# Mutational analysis of a minibinder against a Gordonia polyketide cyclase

The target is a polyketide cyclase from Gordonia, possibly a single domain of it.

Target sequence: MPEASASVVIKLPADTVWEYCLVPEHVAALTPGVVGIASVSEGPTRVGTTWKGQMRALGRTVEWVGEFTRVDPAQGTEFTSTESPFGFTISATFDDARDGVRLTYRVHNDGVGGGAIGRIADALAIRAFQRSLAASARRLPRLVDEWAARR

Starting binder sequence: EFAPDFSSMTKEELEELLLEFVKKYGDIIFDDDDDDDDDDDDDDDEFFAEIYVYLQTFAYYYRKALNR

Here is the predicted structure of the unmutated complex.
Amino acid sequence: MPEASASVVIKLPADTVWEYCLVPEHVAALTPGVVGIASVSEGPTRVGTTWKGQMRALGRTVEWVGEFTRVDPAQGTEFTSTESPFGFTISATFDDARDGVRLTYRVHNDGVGGGAIGRIADALAIRAFQRSLAASARRLPRLVDEWAARR
Amino acid sequence: EFAPDFSSMTKEELEELLLEFVKKYGDIIFDDDDDDDDDDDDDDDEFFAEIYVYLQTFAYYYRKALNR
């Protein structure tokens, strides 16, 4: 299944945006369809830090658990599902931009398989996902600006 | 909280469910008239996020059903 991605420029220092994005409640606030996200681990985010989350899905609640597989301060992360009804890997990259930092999210999911039925399901899923991921990218600048002004 | 239990469904039951899903939501998912403005996007955002998670969960159990 192809990778989906979205990118946005945030007019704040990379360290500030990094700090914002590593709080589970902040990620929940920027992600459509989320009931909640919480850390199961204690202490600062590092490789092996485990988060759990709950998503709404047309009358269902779907739970997942995942862990950070890469944490490079103010440069990028990788987060991979470990207990989930669907496998996913999310990466975030922080690149220098003229007015701040360019944050790019990339998400990879397994495909359905199964010939024509699988291709139909994949086409629907990627279309819906691209719209959802773009929404997260649109929410992020306002949310991080508001948080930064309040701290 | 009303939703089918994918884990107990056969391959054929899952295929029928997907076809009904396409009948119900296919036009909405592939409708291109949402590219104009950005007011009230939050309701659409939540809906598409839910569709995504639903379809990914379906895919997981459909793959398992294919491997039985």

All structures and binding effects described here are computed rather than measured.

Step 1. D31S/Y62F alters binder Asp31, a loop residue whose backbone hydrogen-bonds to target Arg131, and Tyr62 of helix 2, which rests on target Ile117. The model expects binding to hold, and the starting design remains the parent sequence. The backbone of Ser31 bonds to target Arg127 instead, while Phe62 keeps Ile117 and also reaches target Val112. Neither the carboxylate nor the hydroxyl appears essential, consistent with contacts made through the backbone and the ring.

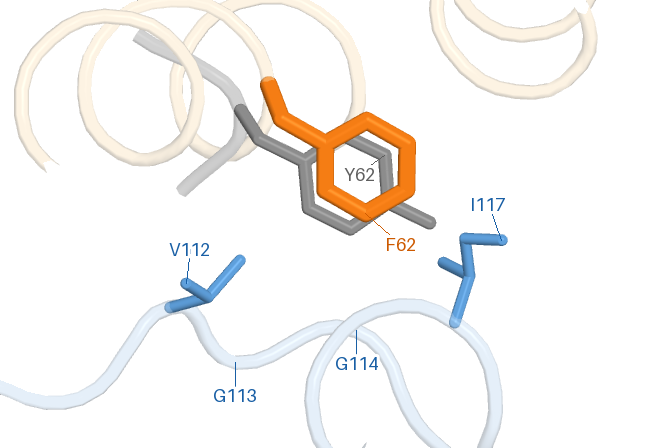
Y62F beside target Val112, Gly113, Gly114 and Ile117, with the old side chain gray, the new one orange and target residues blue. The close-ups each come from a single predicted structure, whose polar contacts are dashed; the text goes by what most predictions agree on, which may be fewer bonds.

Step 2. D41S/F58Y changes binder Asp41, a loop residue with no lasting target contact, and Phe58 of helix 2, which lies against target Ala121. The predicted consequence is that binding stays about level, so the pair is not kept. Ser41 is likewise unengaged, and Tyr58 leaves Ala121 and only grazes target Ile117. The added hydroxyl seems to find no partner on this nonpolar surface.

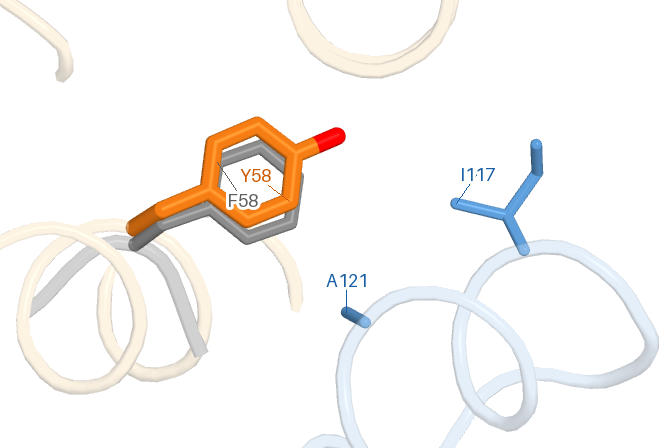
F58Y with target Ile117 and Ala121.

Step 3. Q56E places a charge on helix 2, where binder Gln56 contacts target Phe86 and Asn109. Per the model, binding moves neither up nor down, and the parent sequence stands. Glu56 hydrogen-bonds to Asn109 and sits against Phe86 and target Ala125, but it also approaches target Asp122. Repulsion between the carboxylates may cancel the benefit of the hydrogen bond.

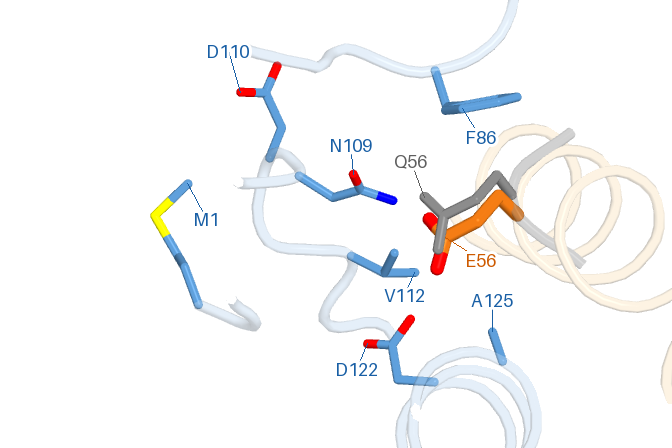
Q56E among target residues including Phe86, Asn109, Asp122 and Ala125.

Step 4. F30L/Q56M replaces binder Phe30 of helix 1, which covers target Ala123, Leu124 and Arg127, along with Gln56, the neighbor of target Phe86 and Asn109. This variant is predicted to bind more tightly and becomes the parent sequence. Leu30 retains Leu124 and Arg127 and adds a backbone hydrogen bond to the latter. Met56 keeps the glutamine's partners and extends to target Met1 and Ala125, although binder Phe21 and Ile29 lose contact with target Leu58 and Arg127, respectively. Flexible, uncharged methionine plausibly suits a largely nonpolar site near Asp122, but either mutation could be responsible.

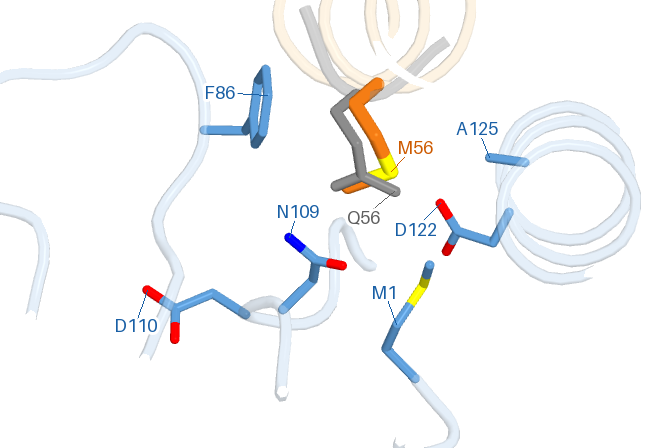
Q56M among target residues including Met1, Phe86, Asn109 and Ala125.

Step 5. D31W/Y54L mutates binder Asp31, bonded through its backbone to target Arg131, and Tyr54 of helix 2, which leans on target Leu58. The model expects binding to fall, and the pair is discarded. Trp31 makes no stable target contact, although binder Asp33 gains a salt bridge to target Arg127. Leu54 touches target Ala57, Leu58 and Arg60, so wider contact does not ensure better predicted binding. The cost could come from a bulky indole unsettling the loop, from removing the tyrosine, or from both.

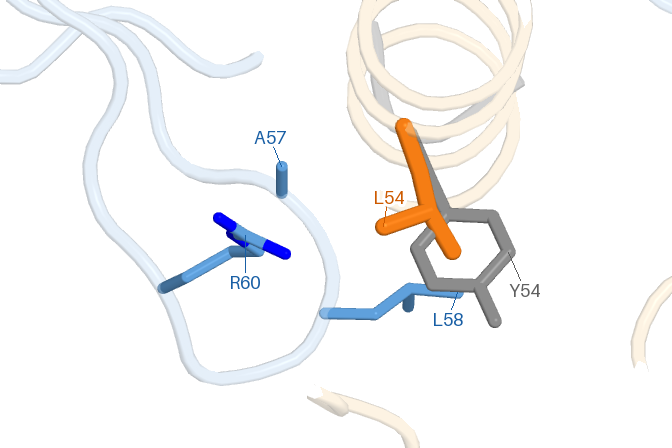
Y54L with target Ala57, Leu58 and Arg60.

Step 6. D38W/D40S falls in the binder's acidic loop, where Asp38 brushes target Arg138 and Asp40 has no consistent partner. Predicted binding is essentially unchanged, and neither mutation is retained. Trp38 does not engage the target, Ser40 now skims Arg138, and binder Tyr62 picks up target Gly114. This probably mobile stretch seems to contribute little to the interface.

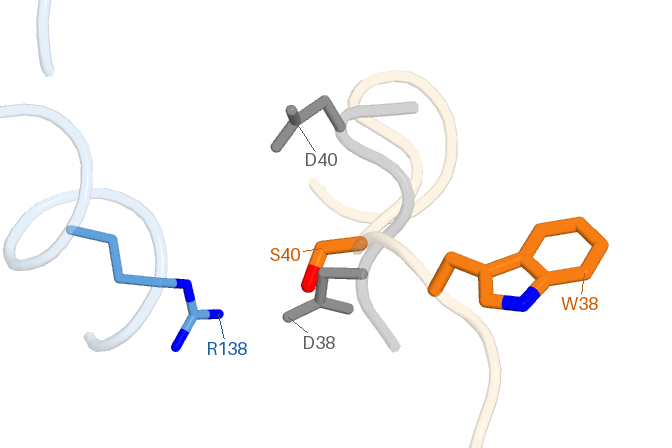
D38W/D40S near target Arg138, with the old binder superimposed on the new pose.

Step 7. Y52S removes a large ring from helix 2, where binder Tyr52 hydrogen-bonds to target Asn109 and presses against that residue, Ala125 and Phe129. Per the model, binding moves upward, and the variant becomes the parent sequence. Ser52 gives up the hydrogen bond and lies against target Ala128 and Phe129, while binder Phe21 regains target Leu58. Since the mutation is made alone, the gain belongs to it. A likely reason is that tyrosine crowds the site and serine lets the helix settle more comfortably.

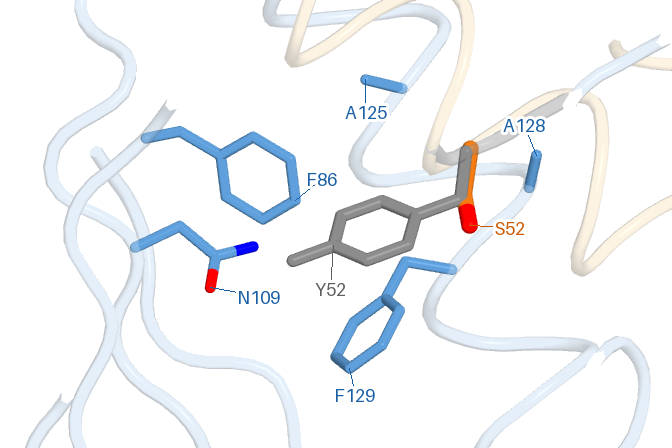
Y52S with target Phe86, Asn109, Ala125, Ala128 and Phe129.

Step 8. I28L/L30A changes helix 1 at binder Ile28, in marginal contact with target Arg131, and Leu30, which lies on target Leu124 and Arg127 and hydrogen-bonds to the latter through its backbone. The variant is predicted to bind less tightly than the parent sequence and is dropped. Leu28 has no persistent contact, and Ala30 preserves only the backbone bond. Losing nonpolar bulk at position 30 may matter, though the change at position 28 could contribute as well.

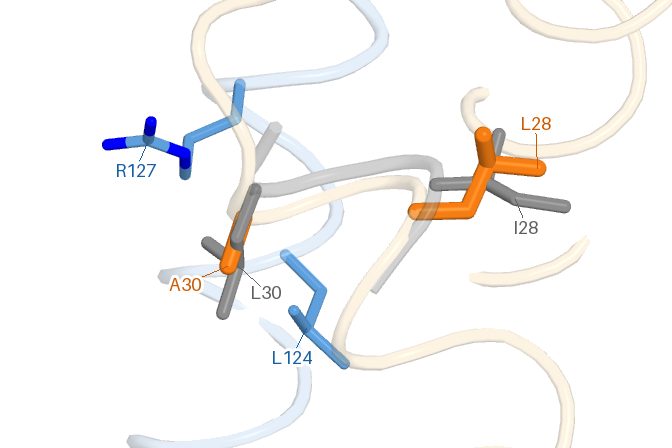
I28L/L30A with target Leu124 and Arg127.

Step 9. Y54F deletes only the hydroxyl of binder Tyr54, whose contact is with target Leu58. The model expects binding to fall, so tyrosine stays. Phe54 still rests on Leu58; elsewhere, binder Ala59 gains target Val112 and binder Asp31 loses its backbone bond to target Arg131. The local contacts do not explain the decline, but this result and step 5 together suggest a preference for tyrosine.

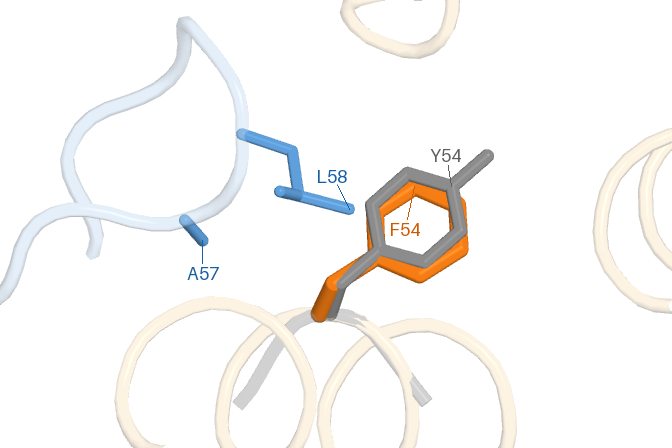
Y54F with target Ala57 and Leu58.

Step 10. I28Y/F48S alters binder Ile28, at the fringe of target Arg131, and Phe48 of helix 2, which spans target Ala128 and Arg131. The predicted consequence is weaker binding, and the parent sequence is unchanged. Tyr28 forms a backbone hydrogen bond to Arg131 and Ser48 bonds to the backbone of Ala128, but the ring's packing is gone and binder Leu30 no longer lies against target Arg127. The new polar contacts probably cannot replace an aromatic face covering alanine and the arginine's aliphatic stem, although Tyr28 may share the blame.

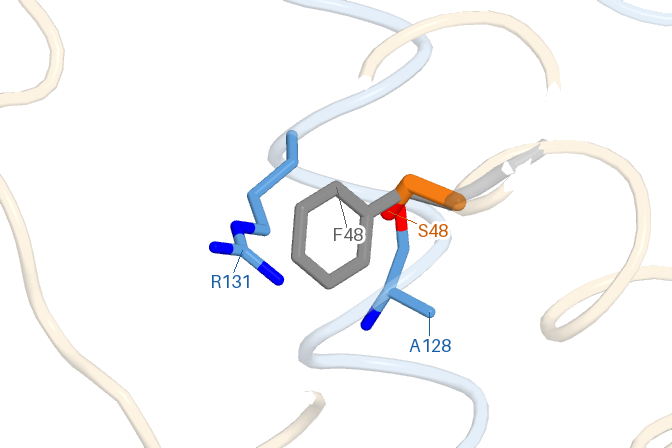
F48S with target Ala128 and Arg131.

Step 11. A3L/L66I acts near the binder's ends, at Ala3 in the opening loop, next to target Gly59 and Arg60, and Leu66 of helix 2, next to target Gly114. Per the model, binding moves downward, and the pair is rejected. Leu3 keeps the alanine's contacts and adds target Leu58, while Ile66 still meets Gly114. These contacts offer no explanation, though β-branched isoleucine is generally less favorable than leucine in a helix.

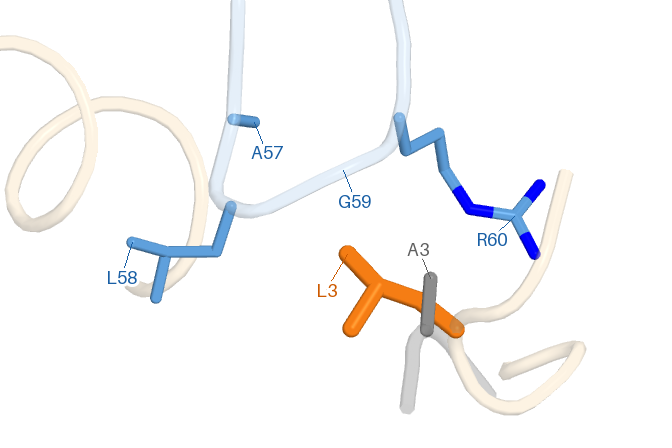
A3L with target Ala57, Leu58, Gly59 and Arg60.

Step 12. E46R/Y54F combines a charge reversal in helix 2 with removal of the hydroxyl from binder Tyr54, beside target Leu58. Binder Glu46 forms salt bridges with target Arg56 and Arg139, touches target Pro32 and hydrogen-bonds to the backbone of target Gly33. The variant is predicted to bind less tightly and is not carried forward. Arg46 only grazes Pro32 and Gly33, and Phe54 stays on Leu58. Among other shifts, binder Glu50 loses its salt bridge to Arg56, and binder Phe2 replaces Phe47 against Leu58. A positive charge among target arginines is probably unfavorable, but Y54F alone already lowers predicted binding, so the effect of E46R is unresolved.

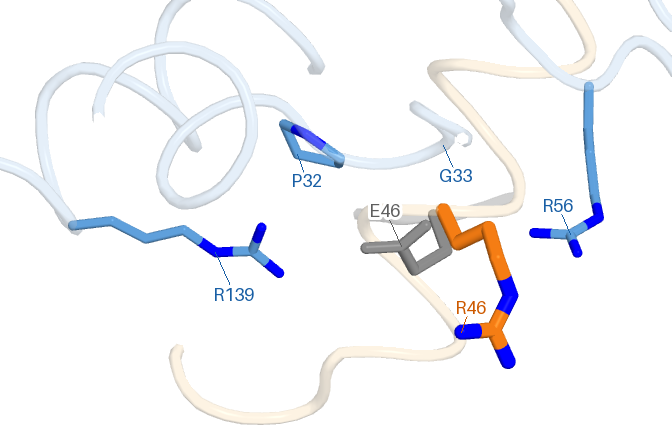
E46R with target Pro32, Gly33, Arg56 and Arg139.

Step 13. E1Q/I51A changes binder Glu1, which has no regular target contact, and Ile51 of helix 2, which sits between target Leu58 and Ala128. The model expects binding to rise, and the variant becomes the parent sequence. Gln1 remains free, and Ala51 makes only light contact with the isoleucine's partners. Binder Met56 gains contact with target Met1, while binder Leu30 loses its packing against target Arg127. As at position 52, a smaller residue may ease the fit, and alanine also favors helix formation, but a contribution from E1Q cannot be excluded.

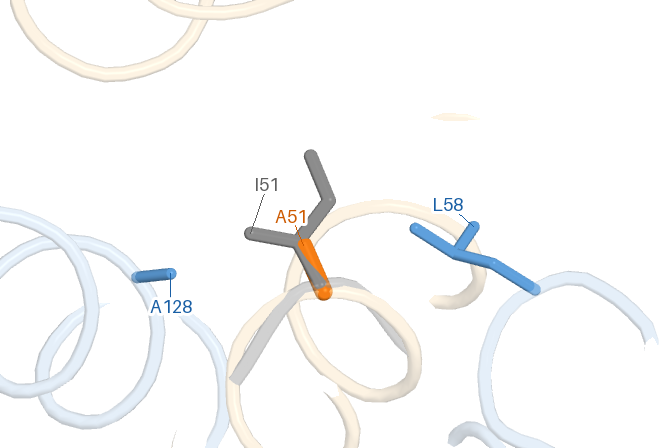
I51A with target Leu58 and Ala128.

Step 14. E46Q/V53I modifies helix 2 at binder Glu46, the partner of target Pro32, Gly33, Arg56 and Arg139, and at Val53, which nestles among target Met55, Ala57, Val62 and Phe86. Predicted binding holds, and the parent sequence is kept. Gln46 has only faint contact with Pro32, Gly33 and Arg56, and Ile53 retains the valine's partners except Met55. Unless the mutations offset each other, the salt bridges at position 46 are dispensable, perhaps because they are exposed to water.

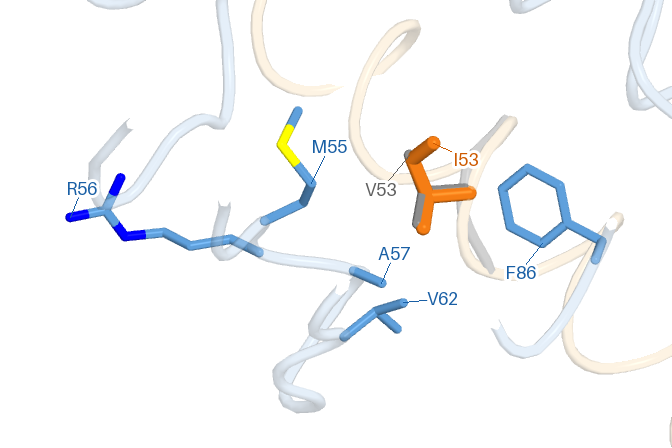
V53I with target Met55, Arg56, Ala57, Val62 and Phe86.

Step 15. L18W enlarges binder Leu18 of helix 1, which faces target Ile117, Ile120 and Ala121. Per the model, binding moves neither way, and the mutation is set aside. Trp18 meets the same residues while other contacts reshuffle: binder Leu55 gains Ala121 and binder Asp42 pairs with target Arg139, for example, but binder Met56 loses target Met1 and Asn109. The hydrophobic patch apparently accommodates the indole without net benefit.

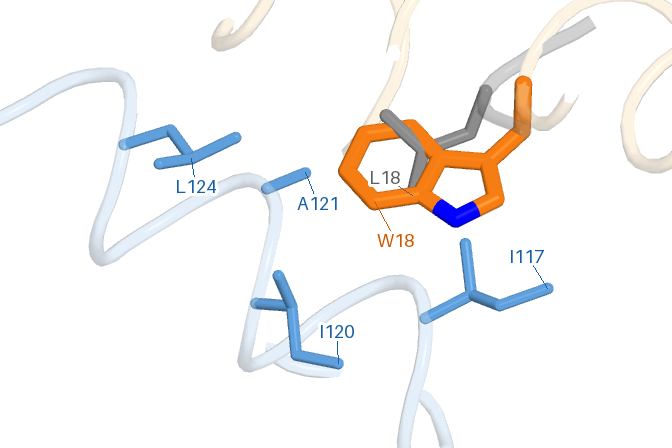
L18W with target Ile117, Ile120, Ala121 and Leu124.

Step 16. L18F/D31A again mutates binder Leu18, on target Ile117, Ile120 and Ala121, together with Asp31, whose backbone bonds to target Arg131. This variant is predicted to bind more tightly and becomes the parent sequence. Phe18 extends the hydrophobic contact to target Leu124, and the Ala31 backbone bonds to target Arg127 as well as Arg131. Binder Ile29 also gains a backbone bond to Arg127, although binder Glu46 releases target Pro32 and Arg139. Phenylalanine may match the patch better than leucine or tryptophan, and alanine may help the loop present its backbone to the arginines; the effects cannot be separated.

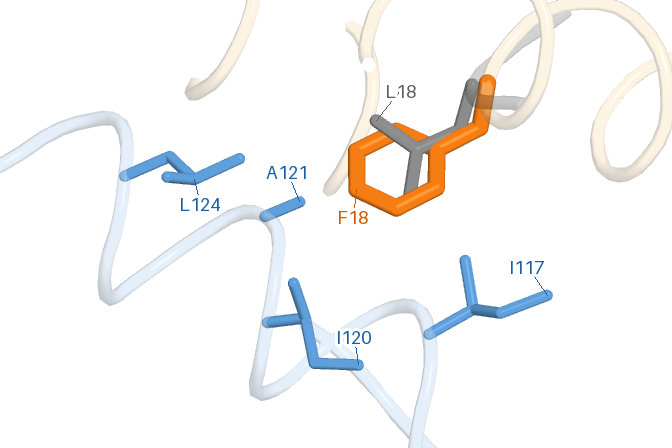
L18F with target Ile117, Ile120, Ala121 and Leu124.

Step 17. A3Q/L30I changes binder Ala3, adjacent to target Gly59, and Leu30, which contacts target Leu124 and bonds through its backbone to target Arg127. The model expects binding to hold, and the pair is not adopted. Gln3 adds a hydrogen bond to the Gly59 backbone, while Ile30 keeps the Arg127 bond but leaves Leu124. Target Arg131 trades its bond to binder Ala31 for a salt bridge with binder Asp33. Gains and losses may balance, and the lost Leu124 contact is evidently tolerable here, so it may not by itself explain step 8.

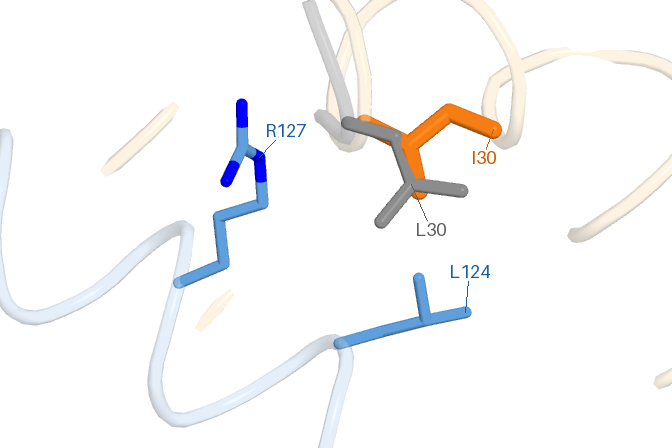
L30I with target Leu124 and Arg127.

Step 18. E50D/A51W alters adjacent residues of helix 2. Binder Glu50 lies along target Arg56, Ala57 and Leu58, with a salt bridge to Arg56 and a hydrogen bond to the Leu58 backbone, while Ala51 lightly touches Leu58 and target Ala128. The predicted consequence is weaker binding, and the pair is discarded. Asp50 still meets Ala57 and Leu58 but loses the polar interactions, and Trp51 contacts only Leu58. Binder Ile29 and Ala31 lose their backbone bonds to target Arg127, and binder Phe6 leaves target Arg60. Aspartate is probably too short and tryptophan may wedge the surfaces apart, though neither is tested alone.

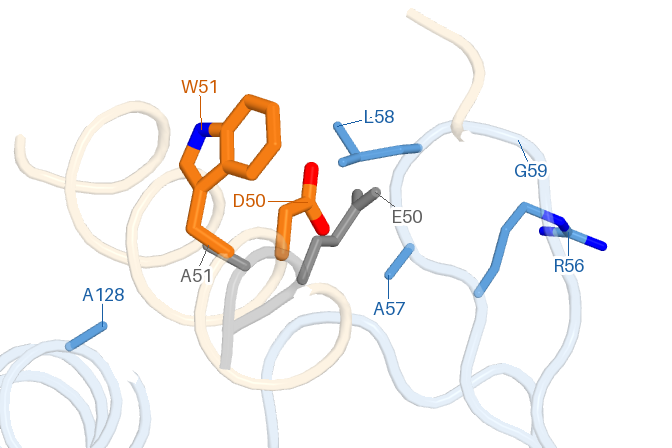
E50D/A51W with target Arg56, Ala57, Leu58, Gly59 and Ala128.

The best design overall is that of step 16, carrying E1Q/L18F/F30L/D31A/I51A/Y52S/Q56M. Its predicted binding is far better than that of the starting design, and its interface is modelled with confidence.

Final binder sequence: QFAPDFSSMTKEELEELFLEFVKKYGDIILADDDDDDDDDDDDDDEFFAEASVYLMTFAYYYRKALNR

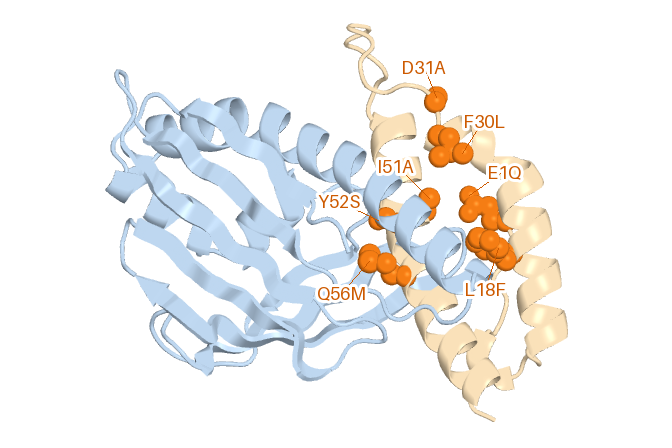
The final complex, with the target pale blue, the binder pale orange and side chains that differ from the start as orange spheres.

The predictions favor a binder that covers the target's helical face from Ile117 to Arg131 with nonpolar side chains, here Phe18, Ile29, Leu30, Phe48, Leu55, Phe58 and Tyr62. Beside these, binder Val53 and Met56 supply hydrophobic contact around target Phe86, and binder Phe47 and Tyr54 cover target Leu58, with tyrosine preferred at position 54. Small residues are favored in the middle of helix 2, clearly at position 52 and probably at 51. Target Arg127 and Arg131 are served by the backbone of binder residues 29 to 31, where alanine or serine at 31 is compatible. Target Arg56 appears to suit the reach of glutamate at binder position 50, whereas the acids at 38, 40, 41 and 46 seem individually less important.

The predictions argue most directly against tyrosine at binder position 52 and phenylalanine at 54. On the weaker evidence of paired mutations, they also discourage shrinking positions 30, 48 or 50, placing tryptophan at 31 or 51 or arginine at 46, replacing Ile28, and combining leucine at 3 with isoleucine at 66.